The starting design is a 63-residue minibinder set against a phage gp6-like head-tail connector protein from Neisseriales.

Target sequence: MPAVVTQRSAAAVLTLGEIKQQCRIDPDITDEDVLLAQIERAAVKSAEARIGGPVLDAVCTDTLDAWPSLPWLHLGIAGAREVTGVTVRQAGQRQPVALSAFHVAADGRLLCLKPRNGWPPVDREPGAIEISYLAGFGASPDAVPDDLRQWLRFRVATLYAYREEISSGNAVELPGCVVDSLISHYRPDGVAL

Starting binder: GPLDPEERLRRLPAWVLEVTARRYESYGIDPEQVFPPGGFETPAQQAVYERALARAAERRRRR

Predicted starting complex, target first:
């Protein structure tokens, strides 16, 4: 049961103006605005895949079948800041668990959930446990770190440079990217390697 | 020092509280079971809670 983003903020990370500046497009020319917005979305998704979590604030959910045997649990999405809710299946119903039943602490870019007095009781079944939480660098584009923002600008320019291939539906191998090292340090340390 | 989890919940952005409330509603969990009765820091947060309470009251009124 993977961790998933269940709700995103509606904001773009880069404005059309910023994208046009990076791509050297006259700001008064609007012919490609839809394409540029699509390119921004693709660049942000690429960054999120590389850093293991959302760029702007998002609500995320981890789903588990059972508690681990260890007395701690790492949530699966990097950049997590606050647990917003825990529910478990118990006695044939989904029940909320008081957040005070847990300690929550950061471990690098992952949140770690620890029970105060052992794990709460739960029925053994698929999807028995749901943990909801807030992850991201913040609510507004201004919260995005400069190195990640710079990476996004480079990515947008790269995707725009290959736009003819993208719009024709061809598969495109984009240049191997020295700039990926700009954001490699955001990848969670909890992954072996 | 670090805030307890209930205190942190009071400080979440209003849109996060709305998503959270809707998630609980999908399971039939009433907002009184999960949100603090002492209120929230901003009018926007409190409006989310009050709307969730109103929806719960409407669900309890059967036709």
């Amino acid at each position: 049961m993977p961790a998933v983003v269940t709700q995103r903020s509606a904001a773009a990370v880069l404005t059309l103006g910023e994208i046009k500046q990076q791509c050297r497009i006259d700001p008064d020319i609007t012919d490609e605005d839809v394409l540029l917005a699509q390119i921004e979305r693709a660049a942000v998704k690429s960054a999120e895949a590389r850093i293991g979590g959302p760029v702007l604030d998002a609500v995320c959910t981890d789903t588990l079948d059972a508690w681990p045997s260890l007395p701690w649990l790492h949530l699966g999405i990097a950049g997590a800041r606050e647990v917003t809710g825990v529910t478990v299946r118990q006695a044939g119903q989904r029940q909320p668990v008081a957040l005070s039943a847990f300690h929550v602490a950061a471990d690098g870019r992952l949140l770690c959930l620890k029970p105060r007095n052992g794990w709460p009781p739960v029925d053994r079944e698929p999807g028995a446990i749901e943990i909801s939480y807030l992850a991201g660098f913040g609510a507004s584009p201004d919260a995005v770190p400069d190195d990640l923002r710079q990476w996004l600008r480079f990515r947008v320019a790269t995707l725009y440079a290959y736009r003819e291939e993208i719009s024709s539906g061809n598969a495109v191998e984009l240049p191997g990217c020295v700039v990926d090292s700009l954001i490699s340090h955001y990848r969670p340390d909890g992954v072996a390697l | 020092g670090p805030l307890d989890p209930e205190e942190r919940l009071r400080r979440l952005p209003a849109w996060v509280l709305e998503v959270t409330a809707r998630r609980y509603e999908s399971y039939g969990i009433d907002p009184e079971q999960v949100f603090p009765p002492g209120g929230f820091e901003t009018p926007a947060q409190q409006a989310v809670y009050e709307r969730a309470l109103a929806r719960a009251a409407e669900r309890r009124r059967r036709r």

The binder lays two helices and nearby loops across the target's strands. Its first helix meets target Glu82, Leu99 and Ser100, while its second runs from target Gln7 and Val59 to Arg94 and Glu130. All structures and outcomes here come from computation, not experiment.

## Positions 8 and 16

Do R8Y and V16T loosen the binder's hold? Yes, the predicted hold is weaker. Binder Arg8 had formed a salt bridge with target Glu82, and Val16 had rested on target Val59. The binder now docks differently, with Tyr8 at target Leu73 and His74, and Thr16 at target His74 and Leu110. Losing the charge pair may contribute, but the changes are not tested separately.

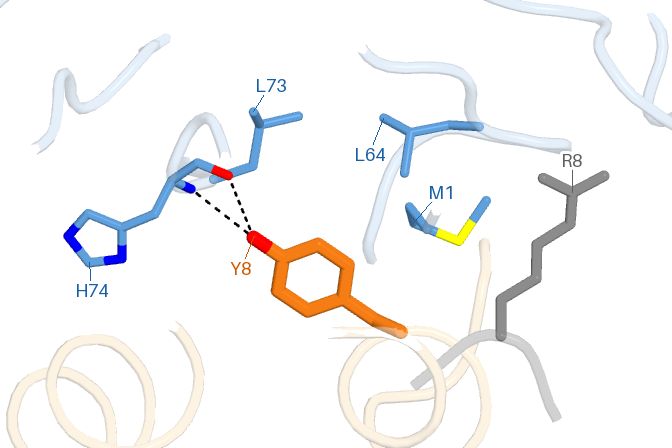
R8Y with the old binder overlaid on the new pose, showing the old side chain in gray, the new in orange, and target Met1, Leu64, Leu73 and His74 in blue. Throughout, dashed lines are the polar contacts of just the one model drawn; the description keeps to bonds found in a majority of the models.

## Positions 5 and 27

Is the variant with P5L and Y27D an improvement on the parent sequence? Yes, a predicted improvement, and both changes are kept. Binder Pro5 touched target Leu99 and Ser100, whereas the longer leucine reaches target Leu99, Phe102 and Val104, a plausible hydrophobic gain. Binder Asp27 keeps tyrosine's contact with target Arg94 but gives up a hydrogen bond to target Glu130, whose like charge remains close. Binder Val16 and Arg23 also gain contacts with target Leu134 and Thr61, respectively. Neither change can take sole credit.

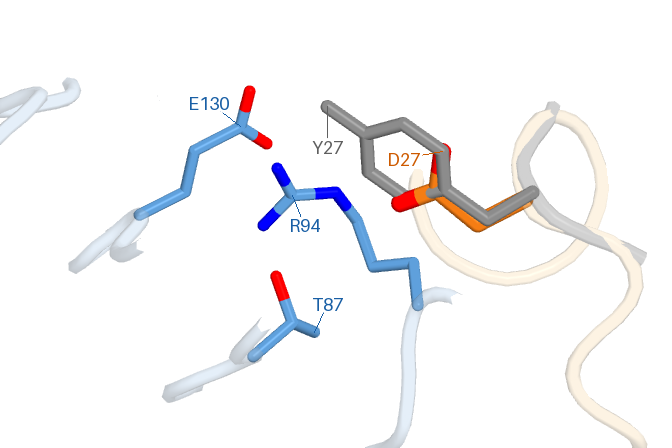
Y27D beside target Thr87, Arg94 and Glu130.

## Position 9

Is L9F a gain, a loss or a wash? A predicted gain, and it is carried forward. In the first helix, binder Phe9 lies against target Thr84 and Leu99, as leucine did, and the larger ring probably fills that space better. Binder Arg8 gains a hydrogen bond to the backbone of target Arg81, while binder Thr20 slips from target Thr84.

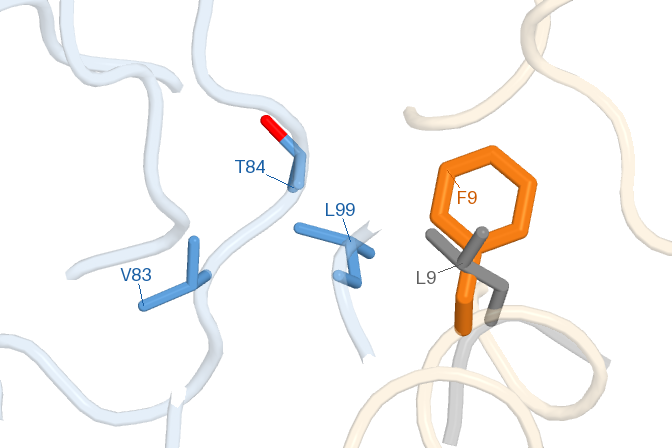
L9F with target Val83, Thr84 and Leu99.

## Positions 8 and 34

Could R8I and V34Y weaken the interaction? Yes, they are predicted to weaken it greatly, leaving no reliable placement for the binder. Isoleucine cannot reproduce binder Arg8's bonds to target Arg81 and Glu82. Tyrosine is also much bulkier than binder Val34, a loop residue that sat against target Pro96. Either could be responsible.

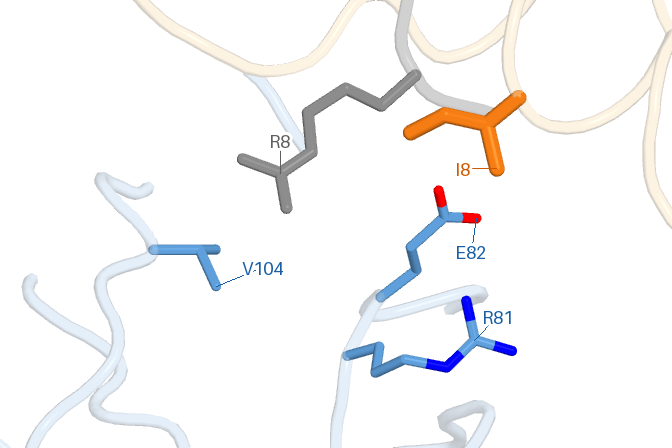
R8I near target Arg81, Glu82 and Val104.

## Positions 12 and 29

True or false: L12Y and I29L cost the binder some binding. True; the predicted loss is large, and the docking becomes uncertain. Both are binder loop positions, where Leu12 leaned on target Glu82 and Thr84, and Ile29 on target Pro96. Extra bulk at 12 or altered branching at 29 might spoil the fit, but no dependable structure shows which.

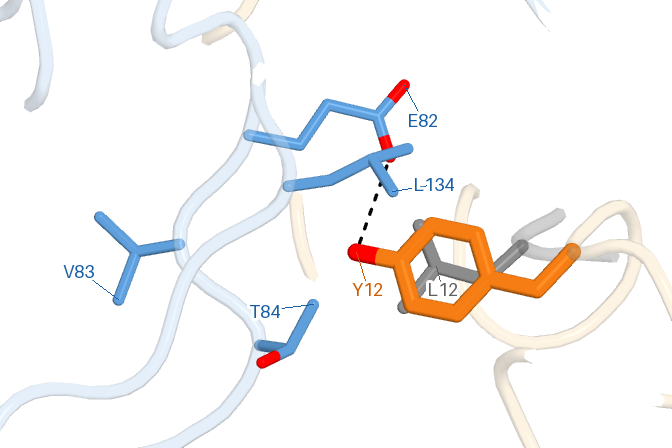
L12Y near target Glu82, Val83, Thr84 and Leu134.

## Positions 5 and 9

Do L5T and F9L reduce the binder's grip? Yes, the modelled grip is far weaker. Binder Leu5 spanned target Leu99, Phe102, His103 and Val104, but the shorter, more polar threonine reaches only Leu99. Binder Leu9 merely grazes target Thr84 and Leu99, and several contacts elsewhere disappear. Shrinking both side chains seems to leave this patch underfilled.

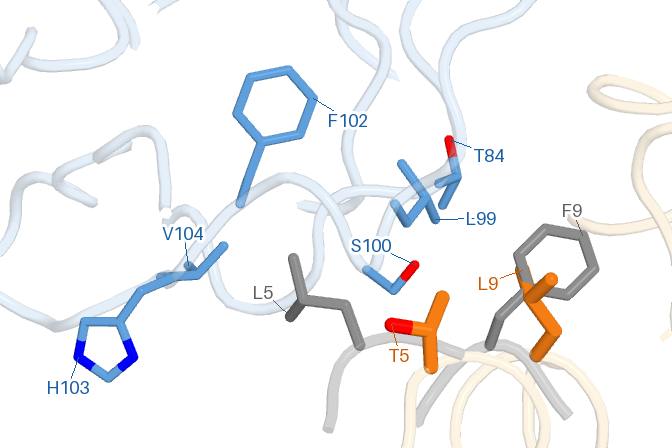
L5T and F9L with target Thr84, Leu99, Ser100, Phe102, His103 and Val104.

## Positions 20 and 27

Do T20N and D27E improve on the parent sequence? No, they are a large step backward in predicted binding. In the second helix, binder Thr20 only brushed target Thr84, while asparagine hydrogen-bonds to its side chain and backbone. Binder Glu27, like aspartate, touches target Arg94 and lies near the like-charged Glu130. The contacts do not explain the drop, and added hydrogen bonds evidently guarantee nothing.

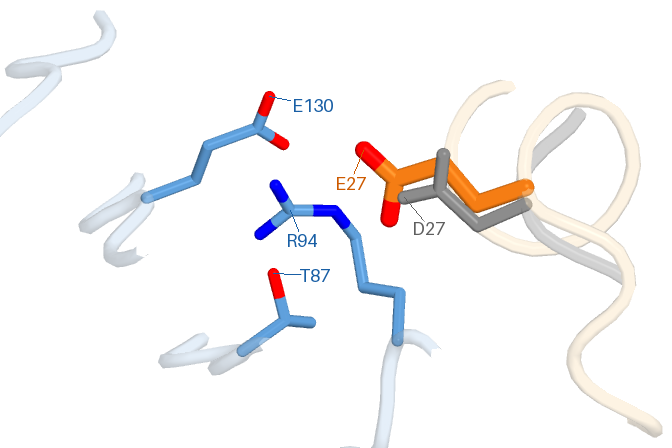
D27E beside target Thr87, Arg94 and Glu130.

## Positions 12 and 23

Are L12K and R23T a gain, a loss or a wash? A heavy predicted loss, with no trustworthy docking. Lysine puts a charge where binder Leu12 offered a nonpolar surface to target Glu82 and Thr84. Threonine lacks the reach and charge with which binder Arg23 hydrogen-bonded to target Thr61 and paired with Glu130. Both may matter.

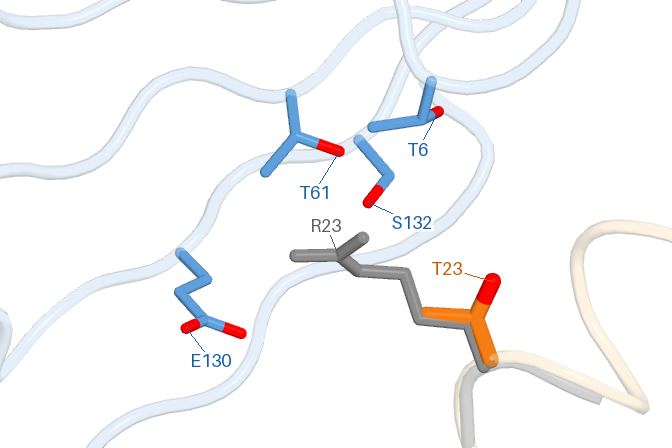
R23T, with the variant overlaid on the earlier pose, near target Thr6, Thr61, Glu130 and Ser132.

## Position 63

Could R63Q weaken the interaction? Unlikely; predicted binding stays about the same. The binder's last residue makes no lasting target contact as either arginine or glutamine, so its charge appears to matter little. The parent sequence keeps arginine.

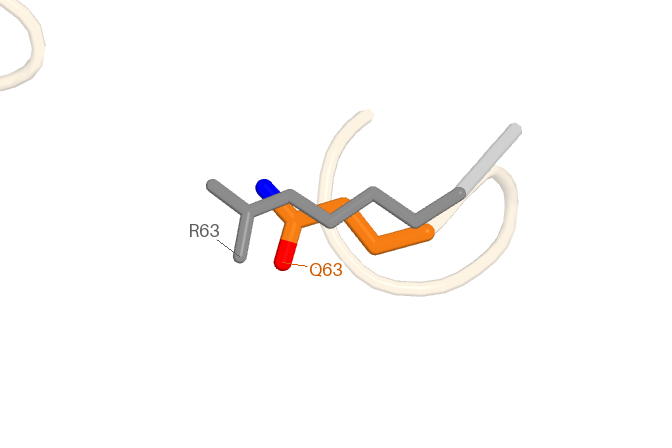
R63Q, with no target residue close enough to draw.

## Positions 8 and 15

True or false: R8Y and W15Y sacrifice binding. True; predicted binding falls sharply, and the binder shifts to another pose. Binder Trp15 had covered target Asp57, Ala58, Val59 and Leu134, but the smaller tyrosine ends up at target Gly52, Pro188 and Asp189. Binder Tyr8 leaves target Arg81 and Glu82 for Pro68, Leu70, Leu73 and His74. Both variants containing R8Y relocate, which suggests that arginine helps fix the pose.

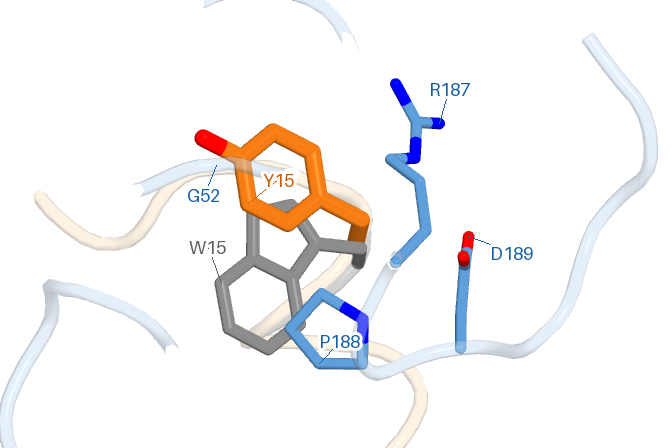
W15Y, with the old binder overlaid on the new pose, near target Gly52, Arg187, Pro188 and Asp189.

## Positions 4 and 38

Do D4S and G38R loosen the hold? No, the computed hold becomes firmer, and both changes join the parent sequence. These binder loop positions make no steady target contact before or after, so contacts offer no explanation. A more positive net charge or altered loop behavior might help, but that is conjecture.

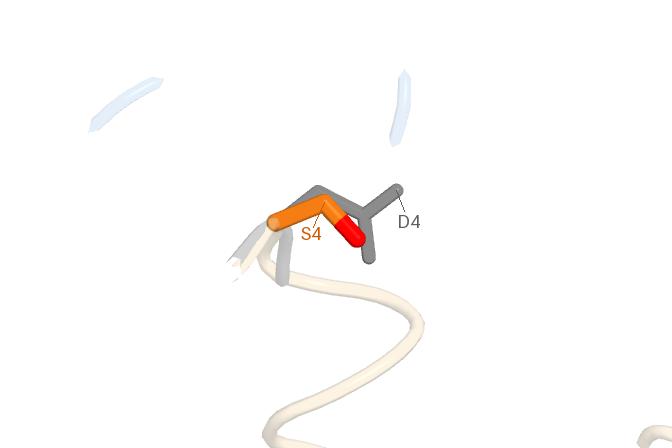
D4S, with no target residue near enough to show.

## Position 19

Does V19N improve on the parent sequence? No, it is predicted to be on par, and valine stays. In the second helix, binder Asn19 retains valine's contacts with target Gln7 and Val59 and adds a hydrogen bond to Gln7. That bond may simply offset the cost of shielding a polar group from water.

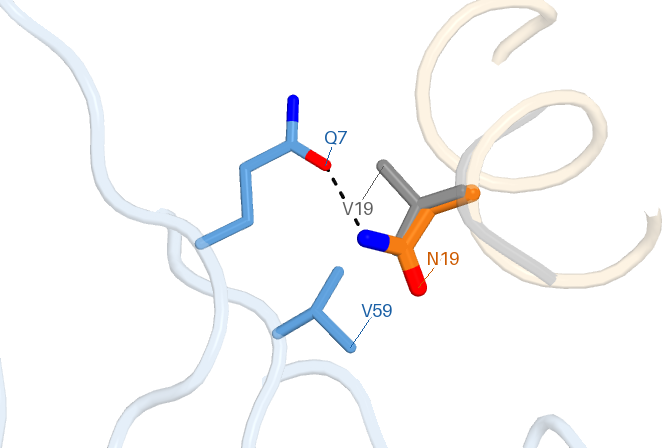
V19N with target Gln7 and Val59.

## Position 8

Is R8N a gain, a loss or a wash? A predicted loss. Binder Asn8 still touches and hydrogen-bonds to target Glu82, but the salt bridge and the bond to target Arg81's backbone are gone. Binder Val16 also loses target Leu134. Because this change stands alone, it is the clearest evidence that arginine's length and charge suit the site.

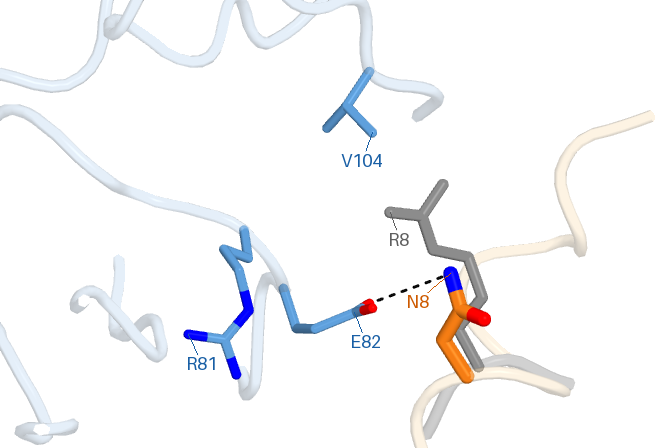
R8N beside target Arg81, Glu82 and Val104.

## Positions 8 and 15 again

Could R8N together with W15V weaken the interaction? Yes, drastically in the prediction, which no longer places the binder with confidence. R8N alone gave a milder loss, so W15V probably adds damage. Valine is too small to cover target Asp57, Ala58, Val59 and Leu134 as the binder's tryptophan did.

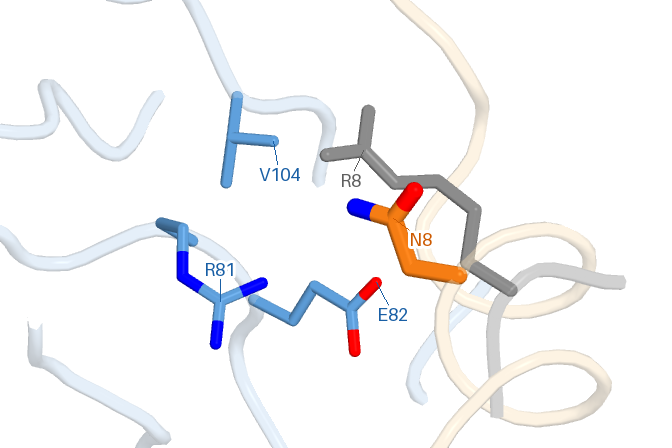
R8N in this variant, near target Arg81, Glu82 and Val104.

## Positions 12 and 27

True or false: L12F and D27Y cost binding. True; much predicted binding is lost. Binder Phe12 keeps leucine's contacts with target Glu82 and Thr84, while binder Tyr27 still touches target Arg94 and restores the hydrogen bond to Glu130. Binder Glu6 gains a bond to target Ser100's backbone, and binder Val16 loses target Leu134. These modest shifts leave the size of the drop unexplained.

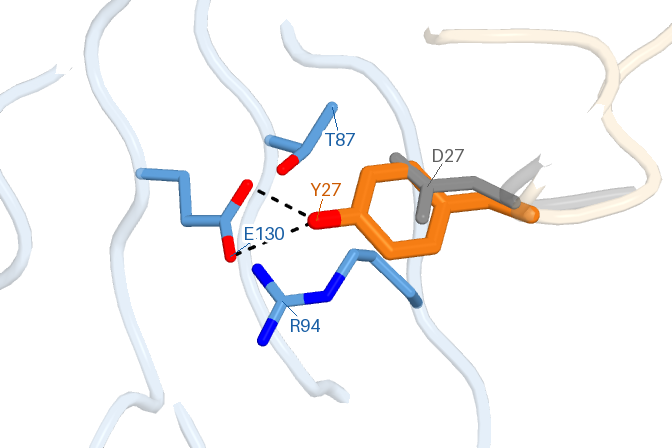
D27Y beside target Thr87, Arg94 and Glu130.

## Position 13

Does P13A reduce the binder's hold? Yes, the predicted hold is far weaker, and the pose becomes unreliable. Binder Pro13 only skimmed target Leu134, so lost contact seems an insufficient reason. More likely, its rigid ring shapes the loop between the first two helices, positioning binder Leu12 and Trp15.

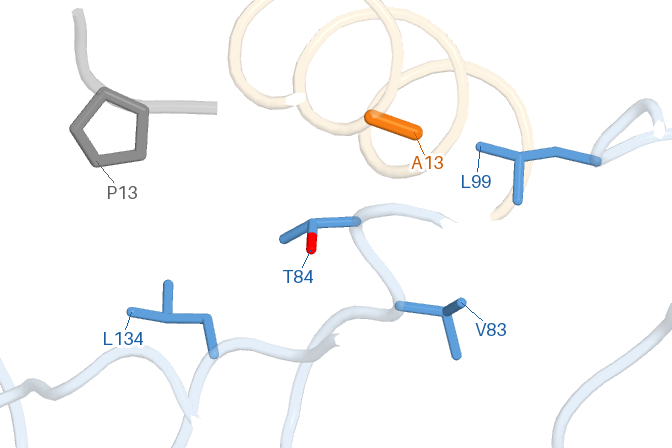
P13A, with the variant overlaid on the earlier pose, near target Val83, Thr84, Leu99 and Leu134.

## The resulting design

The best design carries D4S, P5L, L9F, Y27D and G38R. Its predicted binding is far better than the starting design's, and its interface is modelled with confidence.

Final binder: GPLSLEERFRRLPAWVLEVTARRYESDGIDPEQVFPPRGFETPAQQAVYERALARAAERRRRR

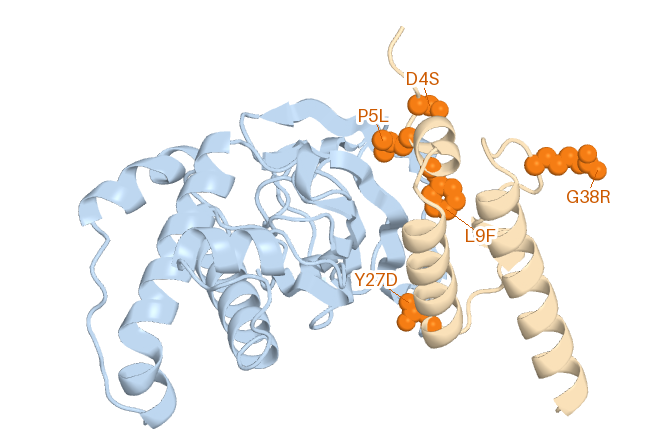
The final complex, with the target in pale blue, the binder in pale orange, and side chains that differ from the start as orange spheres.

## What this target wants

The predictions favor substantial hydrophobic side chains on the binder's first helix: leucine at 5 against target Phe102, His103 and Val104, and phenylalanine at 9 against target Thr84 and Leu99. They also favor arginine at 8 for target Glu82 and the Arg81 backbone, proline at 13 in the connecting loop, and tryptophan at 15 across target Asp57, Ala58, Val59 and Leu134.

Support is less direct for binder Leu12, Arg23 opposite target Glu130, Asp27 beside target Arg94, and Ile29 and Val34 on target Pro96, since these were only changed in pairs. The same holds for binder Ser4 and Arg38, away from the interface. Binder position 19 tolerates asparagine, and 63 tolerates glutamine.

The predictions argue against removing the binder's charge at 8, shrinking its side chains at 5, 9 or 15, replacing Pro13, or counting on an extra hydrogen bond to improve binding.